The target was a bacterial transcription antiterminator.

Target sequence: MNISLFCNSGMSTSIMAQKLQAAYDAAGIEHLVEAYDYSSLPDVAEDTQIIILGPQIAWAQEDVERDYPDKIVLTLGIQEFGNMNGENLKSRIDELMAN

Starting binder sequence: SQEGLEREIIGELLQSLIAGVEQALKGPLDAEDIQLLKEVEELIEELKAGIKNGAPVDDLFDIFDKSYDKLFAVFRKQEAIKIANQ

Folding the sequences together gives this model.
């Protein structure tokens, strides 16, 4: 499964993607987690099932849900992003996927 | 290290917040939006001072949260105006 993280500043999003990827790898679950600049969303969305928005672009969530109604969209809180807790983010995603 | 990572994230959040204010200044602004941006600029100065003085990272994250909420209110109004003009 492809999980794509987006924000408007690239380095922290890449680190969060690495943390989330490590959490799935440790669980033995085969997912591909990659980070992108938000401007890449139209190109990436076709191949991704889960869209994760960084806190810097949280205002866009409703627009993204409207534009991609078949995708799962979630937005990181400031504390969640600042703590870089890949296991907690994995738990949020797994809960959404179970429902 | 976790602390080093948090400091890098704080720097990026600050840069993004500053850039967001600059972007908002390029769009339509009513008096309420201008006041919101002034408040964000004050919070930016508080963030800079807190970073310089070694404030706890959770205190900085709370200030970022307030700052982005205000900026996002401006962006949502500007987006609504843009949609209405289509």
């Amino acid at each position: 499964m492809n999980i794509s993280l987006f924000c408007n500043s690239g380095m922290s999003t890449s680190i969060m993607a690495q943390k989330l990827q490590a959490a799935y790898d440790a669980a033995g679950i085969e997912h591909l987690v990659e980070a992108y600049d938000y401007s890449s969303l139209p190109d990436v969305a076709e191949d991704t099932q889960i869209i994760i928005l960084g806190p810097q672009i949280a205002w866009a969530q409703e627009d993204v849900e409207r534009d991609y109604p078949d995708k799962i969209v979630l937005t990181l809180g400031i504390q969640e992003f600042g703590n870089m807790n890949g296991e907690n983010l994995k738990s949020r995603i797994d809960e959404l996927m179970a429902n | 290290s976790q602390e080093g990572l948090e400091r890098e994230i704080i720097g990026e959040l600050l840069q993004s917040l500053i850039a967001g204010v600059e972007q908002a200044l390029k769009g339509p602004l009513d008096a309420e939006d201008i006041q919101l941006l002034k408040e964000v600029e004050e919070l930016i100065e508080e963030l800079k001072a807190g970073i310089k003085n070694g404030a706890p990272v959770d205190d900085l994250f709370d200030i970022f949260d307030k700052s982005y909420d205000k900026l996002f209110a401006v962006f949502r109004k500007q987006e609504a105006i843009k949609i209405a003009n289509q």

All structures and binding outcomes here were predicted by computation, and none was measured.

Bottom line on I83R: improved predicted binding. Ile83, on the binder's helix 3, had no steady contact with the target. Arginine formed salt bridges with target Asp63 and Asp67, which probably outweighed the nearby positive charge of target Arg66 and the loss of binder Gln2's hydrogen bond to the target Asn83 backbone. This variant became the working design.

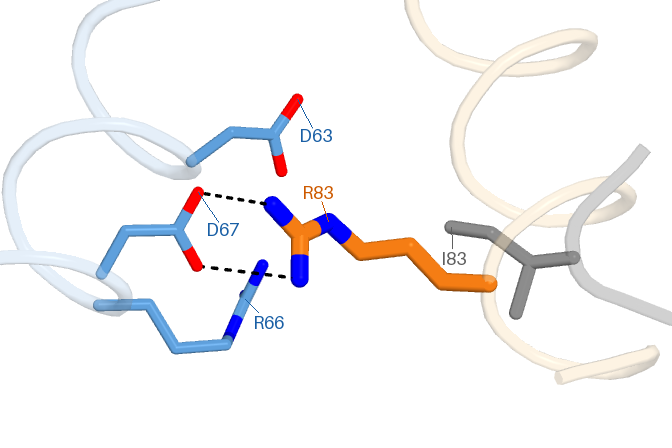
I83R beside target Asp63, Arg66 and Asp67, with the old side chain gray, the new one orange and target residues blue. Dashes in these pictures mark polar contacts in a single prediction; the discussion ignores those that don't recur across predictions.

L13S vs. the working design: a large predicted advantage to the working design. Leu13, on binder helix 1, lay against target Gln56, Ile78 and Phe81, whereas the serine variant could not be placed reliably on the target. A small polar side chain probably left this largely hydrophobic patch uncovered.

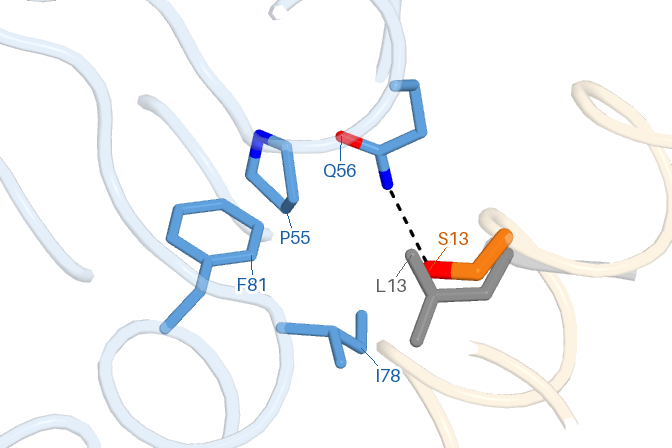
L13S with target Pro55, Gln56, Ile78 and Phe81.

In the modelled complex, L13F was roughly affinity-neutral. Phenylalanine kept leucine's partners and also reached target Pro55, while binder Glu12 lost its packing against target Ser12. The site seemed to accommodate a larger hydrophobic group without rewarding it, and Leu13 stayed.

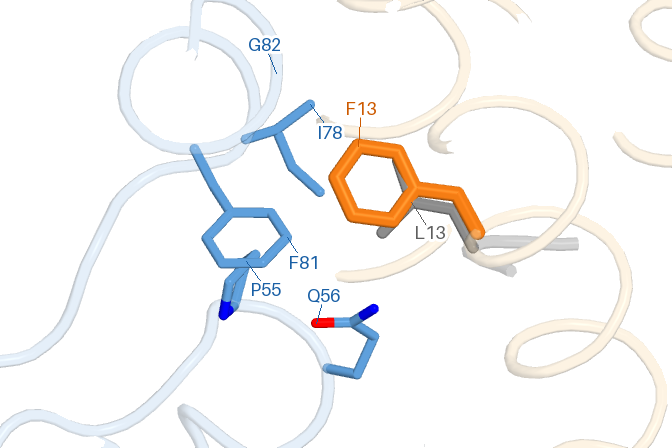
L13F among target Pro55, Gln56, Ile78, Phe81 and Gly82.

With F72H, predicted binding improved. Phe72, on binder helix 3, had rested against target Gln56, Ala58 and Trp59. Histidine still packed against Ala58 and Trp59 and added hydrogen bonds to the target backbone at Pro55 and Gln56, suggesting that a polar ring suited this loop edge. Elsewhere, binder Gln2 regained its bond to target Asn83, and binder Ser16 left target Gln56. The edit was kept.

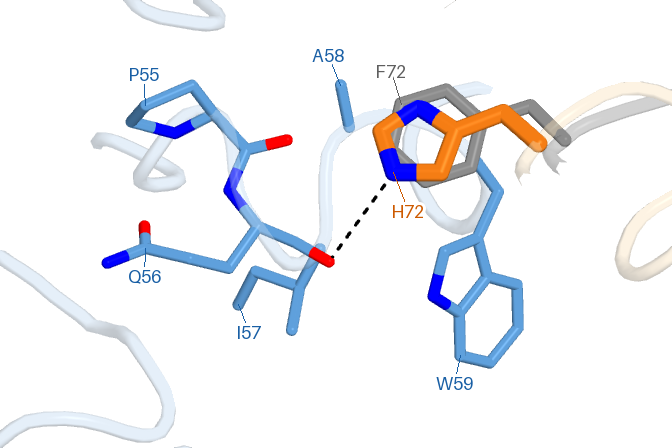
F72H alongside the target stretch from Pro55 to Trp59.

Bottom line on R76Y: much poorer predicted binding. Arg76, on binder helix 3, lay against target Trp59, and tyrosine gave no dependable model of the complex. A flexible, positively charged side chain may have fitted the tryptophan ring better than a rigid aromatic one. Arg76 stayed.

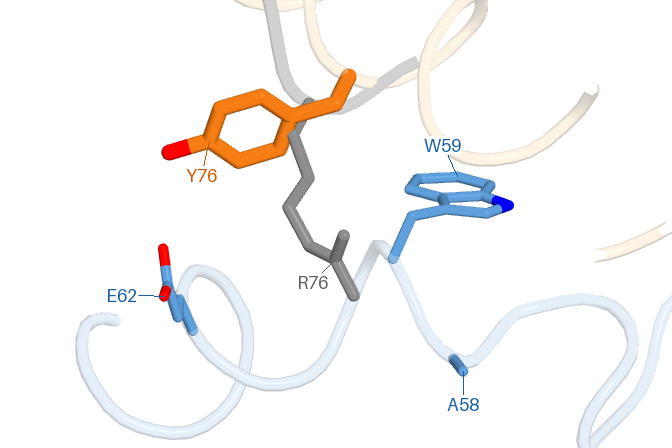
R76Y near target Ala58, Trp59 and Glu62.

Between E12D and the working design, predicted binding heavily favored the working design. Glu12, on binder helix 1, packed against target Ser12 and hydrogen-bonded to both its backbone and its side chain. The variant had no trustworthy binding arrangement. Aspartate carries the same charge but is one carbon shorter, so reach was probably what it lacked.

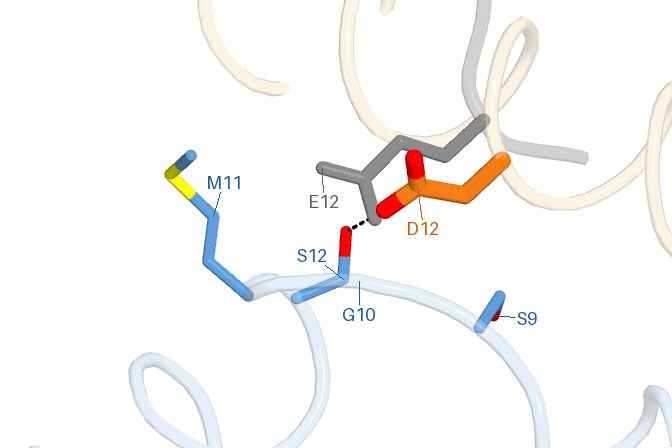
E12D beside target Ser9, Gly10, Met11 and Ser12.

E12V was computed to be a strongly affinity-reducing edit. Valine's side chain cannot make the hydrogen bonds that glutamate made with target Ser12, and the binder's placement was again uncertain. Together with the aspartate result, this suggested a need for both length and a hydrogen-bond acceptor. The binder kept Glu12.

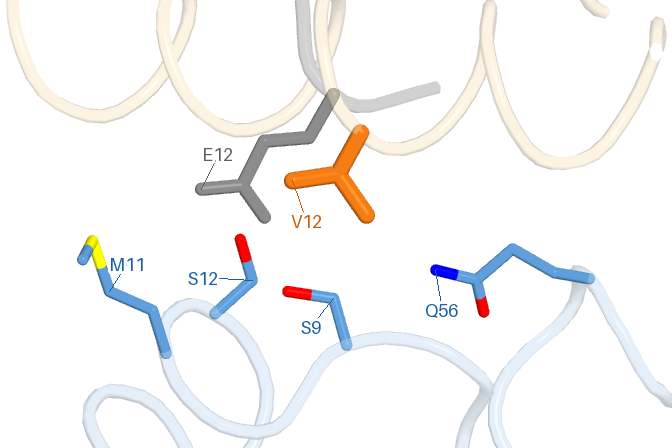
E12V with target Ser9, Met11, Ser12 and Gln56.

With D65V, predicted binding weakened sharply. Asp65, on binder helix 3, only grazed target Ile78, yet the valine variant yielded no reliable complex. So slight a contact did not explain so large a loss. Asp65 was retained.

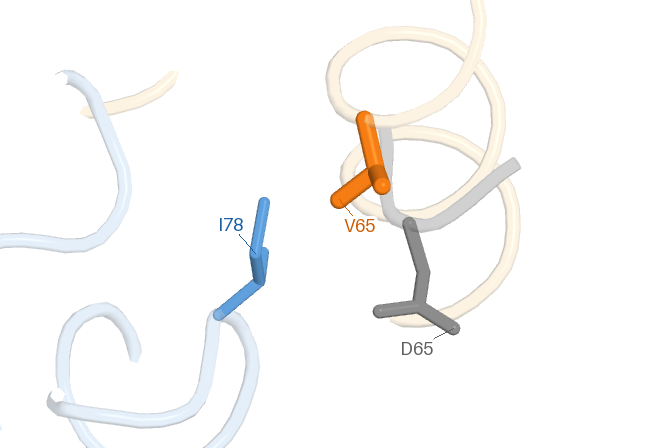
D65V next to target Ile78.

Bottom line on I9V: predicted binding essentially unaffected. Ile9, on binder helix 1, touched target Ser12, Phe81, Gly82 and Met84. Valine kept all but Ser12, and binder Ser16 returned to target Gln56. The smaller branched side chain apparently covered enough of the patch, but the working design kept Ile9.

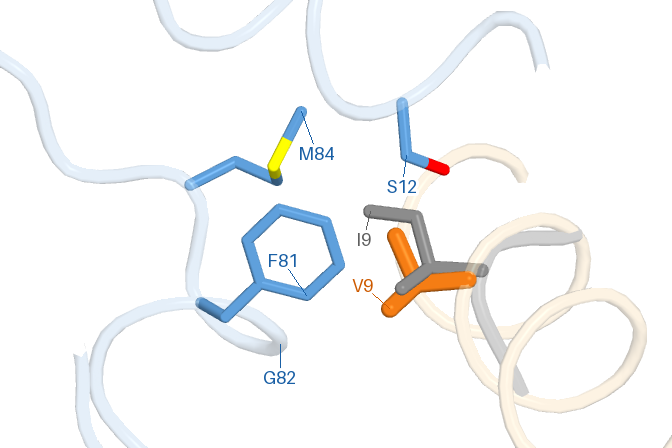
I9V among target Ser12, Phe81, Gly82 and Met84.

L13I vs. the working design: predicted advantage to the working design. Where binder Leu13 met target Gln56, Ile78 and Phe81, isoleucine met only Phe81. Binder Ile9 also lost target Gly82 and binder His72 lost its bond to target Gln56, although binder Asp58 gained one to target Gln79. Since phenylalanine had been tolerated, the likely problem was isoleucine's branching close to the backbone.

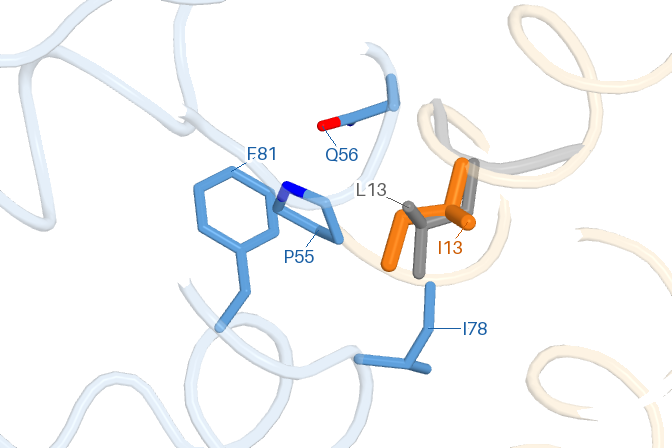
L13I beside target Pro55, Gln56, Ile78 and Phe81.

In the modelled complex, Y68V greatly reduced affinity. Tyr68, on binder helix 3, spanned target Gln56 and Ile78, while valine reached only Ile78. Binder Leu5, His72 and Glu79 lost interactions with target Ile15, Pro55 and Trp59, respectively. New hydrogen bonds from binder Glu6 and Asp58 to target Asn83 and Gln79 did not compensate. The large ring probably helped seat the helix, and it was retained.

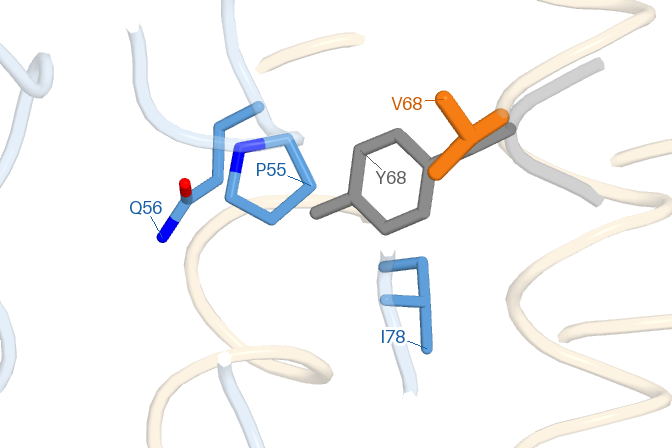
Y68V with target Pro55, Gln56 and Ile78.

With F64T, predicted binding improved. Both the old and new side chains, on binder helix 3, touched target Ile78. Binder Glu6 gained a hydrogen bond to target Asn83, while binder Leu5, Phe61 and His72 lost interactions with target Ile15, Ile78 and Gln56, respectively. These mixed changes did not clearly account for the gain. Thr64 joined the working design.

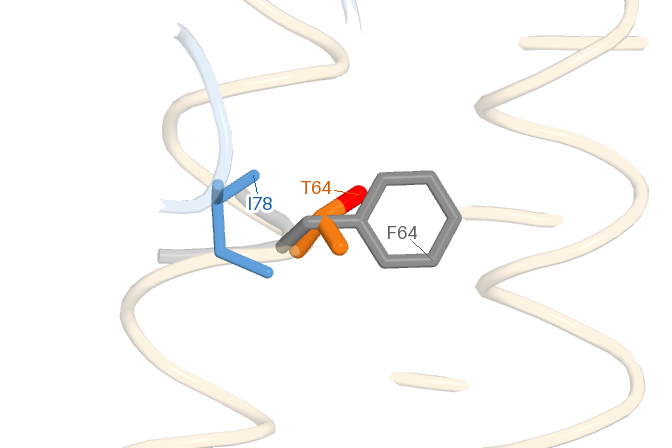
F64T next to target Ile78.

Bottom line on R83W: poorer predicted binding. Binder Arg83 lay against target Asp63 and formed a salt bridge with target Asp67, whereas tryptophan touched only target Arg66. Losing the charge pairing apparently cost more than was saved by removing the repulsion from Arg66. Arg83 stayed.

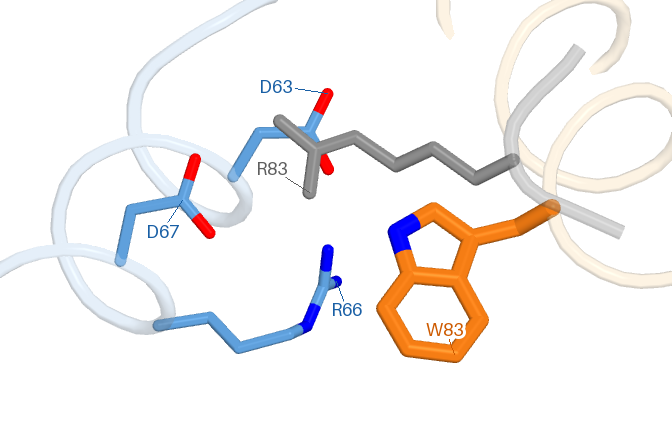
R83W near target Asp63, Arg66 and Asp67.

I9V vs. the working design, which now carried Thr64: a tie in predicted binding. Valine kept isoleucine's contacts with target Phe81, Gly82 and Met84, and this time added target Ser12. That contact had now been both lost and gained with little effect, so it was probably minor. Binder Ile9 remained.

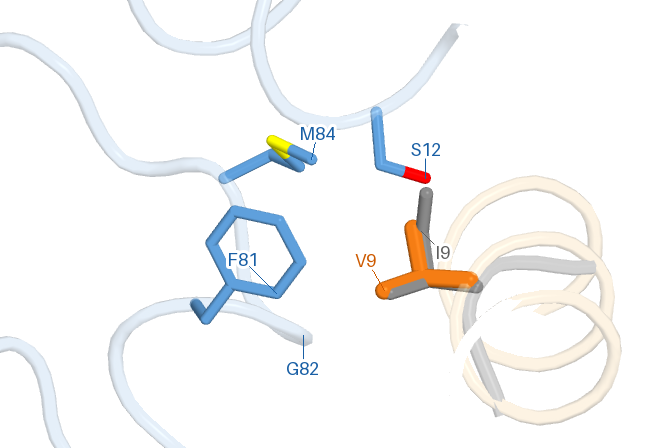
I9V with target Ser12, Phe81, Gly82 and Met84.

F75V was computed to be an affinity-enhancing edit. Valine, on binder helix 3, lay against target Trp59 as phenylalanine had. Nearby, binder His72 switched its hydrogen bond from the backbone of target Pro55 to that of Gln56 and also packed against Gln56. The smaller neighbor may have let the histidine settle more favorably. Val75 was carried forward.

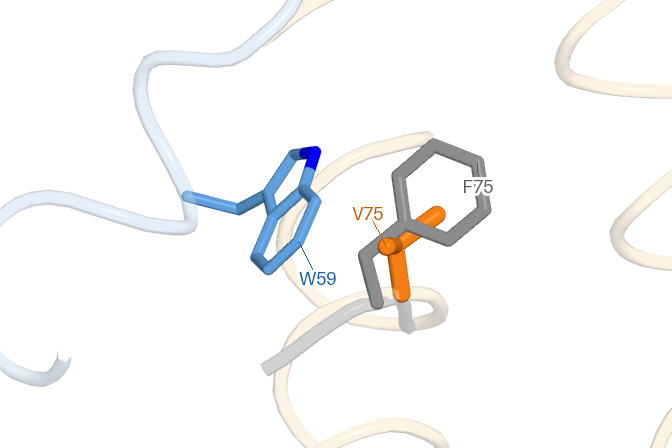
F75V beside target Trp59.

With L5Y, predicted binding weakened. Leu5, on binder helix 1, rested on target Met84, but tyrosine only brushed target Lys19. Binder Glu6, Ile9 and Glu12 lost packing against target Asn83, Ser12 and Gly10, respectively, suggesting that the bulkier ring disturbed the fit along the helix. Leu5 was retained.

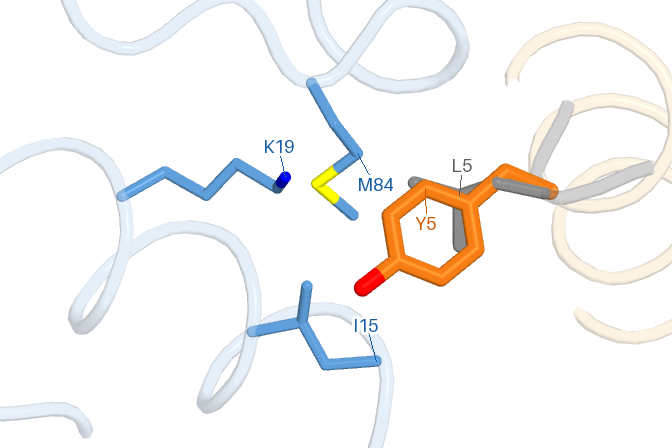
L5Y with target Ile15, Lys19 and Met84.

The best design overall combined I83R, F72H, F64T and F75V. It was predicted to bind far better than the start, and its interface was modelled with confidence.

Final binder sequence: SQEGLEREIIGELLQSLIAGVEQALKGPLDAEDIQLLKEVEELIEELKAGIKNGAPVDDLFDITDKSYDKLHAVVRKQEAIKRANQ

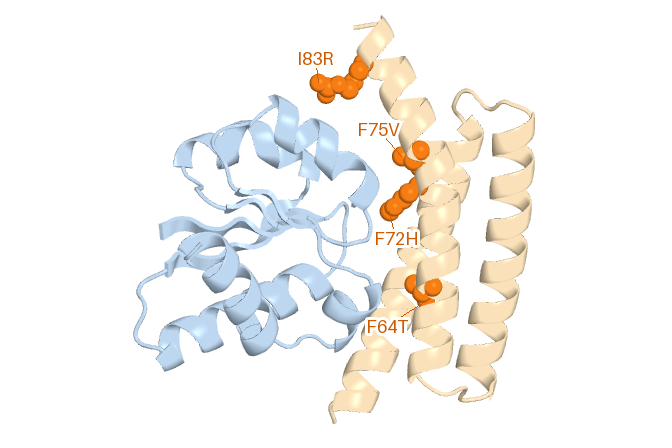
The whole final complex, with the target pale blue, the binder pale orange and side chains that differ from the start as orange spheres.

On binder helix 1, the predictions favored well-fitted hydrophobic side chains: leucine at 5 against target Met84, isoleucine or valine at 9 against target Phe81, Gly82 and Met84, and leucine or phenylalanine at 13 against target Gln56, Ile78 and Phe81. At position 12 they favored glutamate, long enough to hydrogen-bond with target Met11 and Ser12.

On binder helix 3, they favored Tyr68 across target Gln56 and Ile78, a hydrogen-bonding ring at 72, Arg76 against target Trp59, and a positive charge at 83 facing target Asp63 and Asp67. The smaller Thr64 and Val75 were preferred to phenylalanine, and Asp65 to valine despite its light contact. The predictions argued against shortening binder Glu12 or Tyr68, putting serine or isoleucine at 13, and placing bulky aromatic rings at 5, 76 or 83.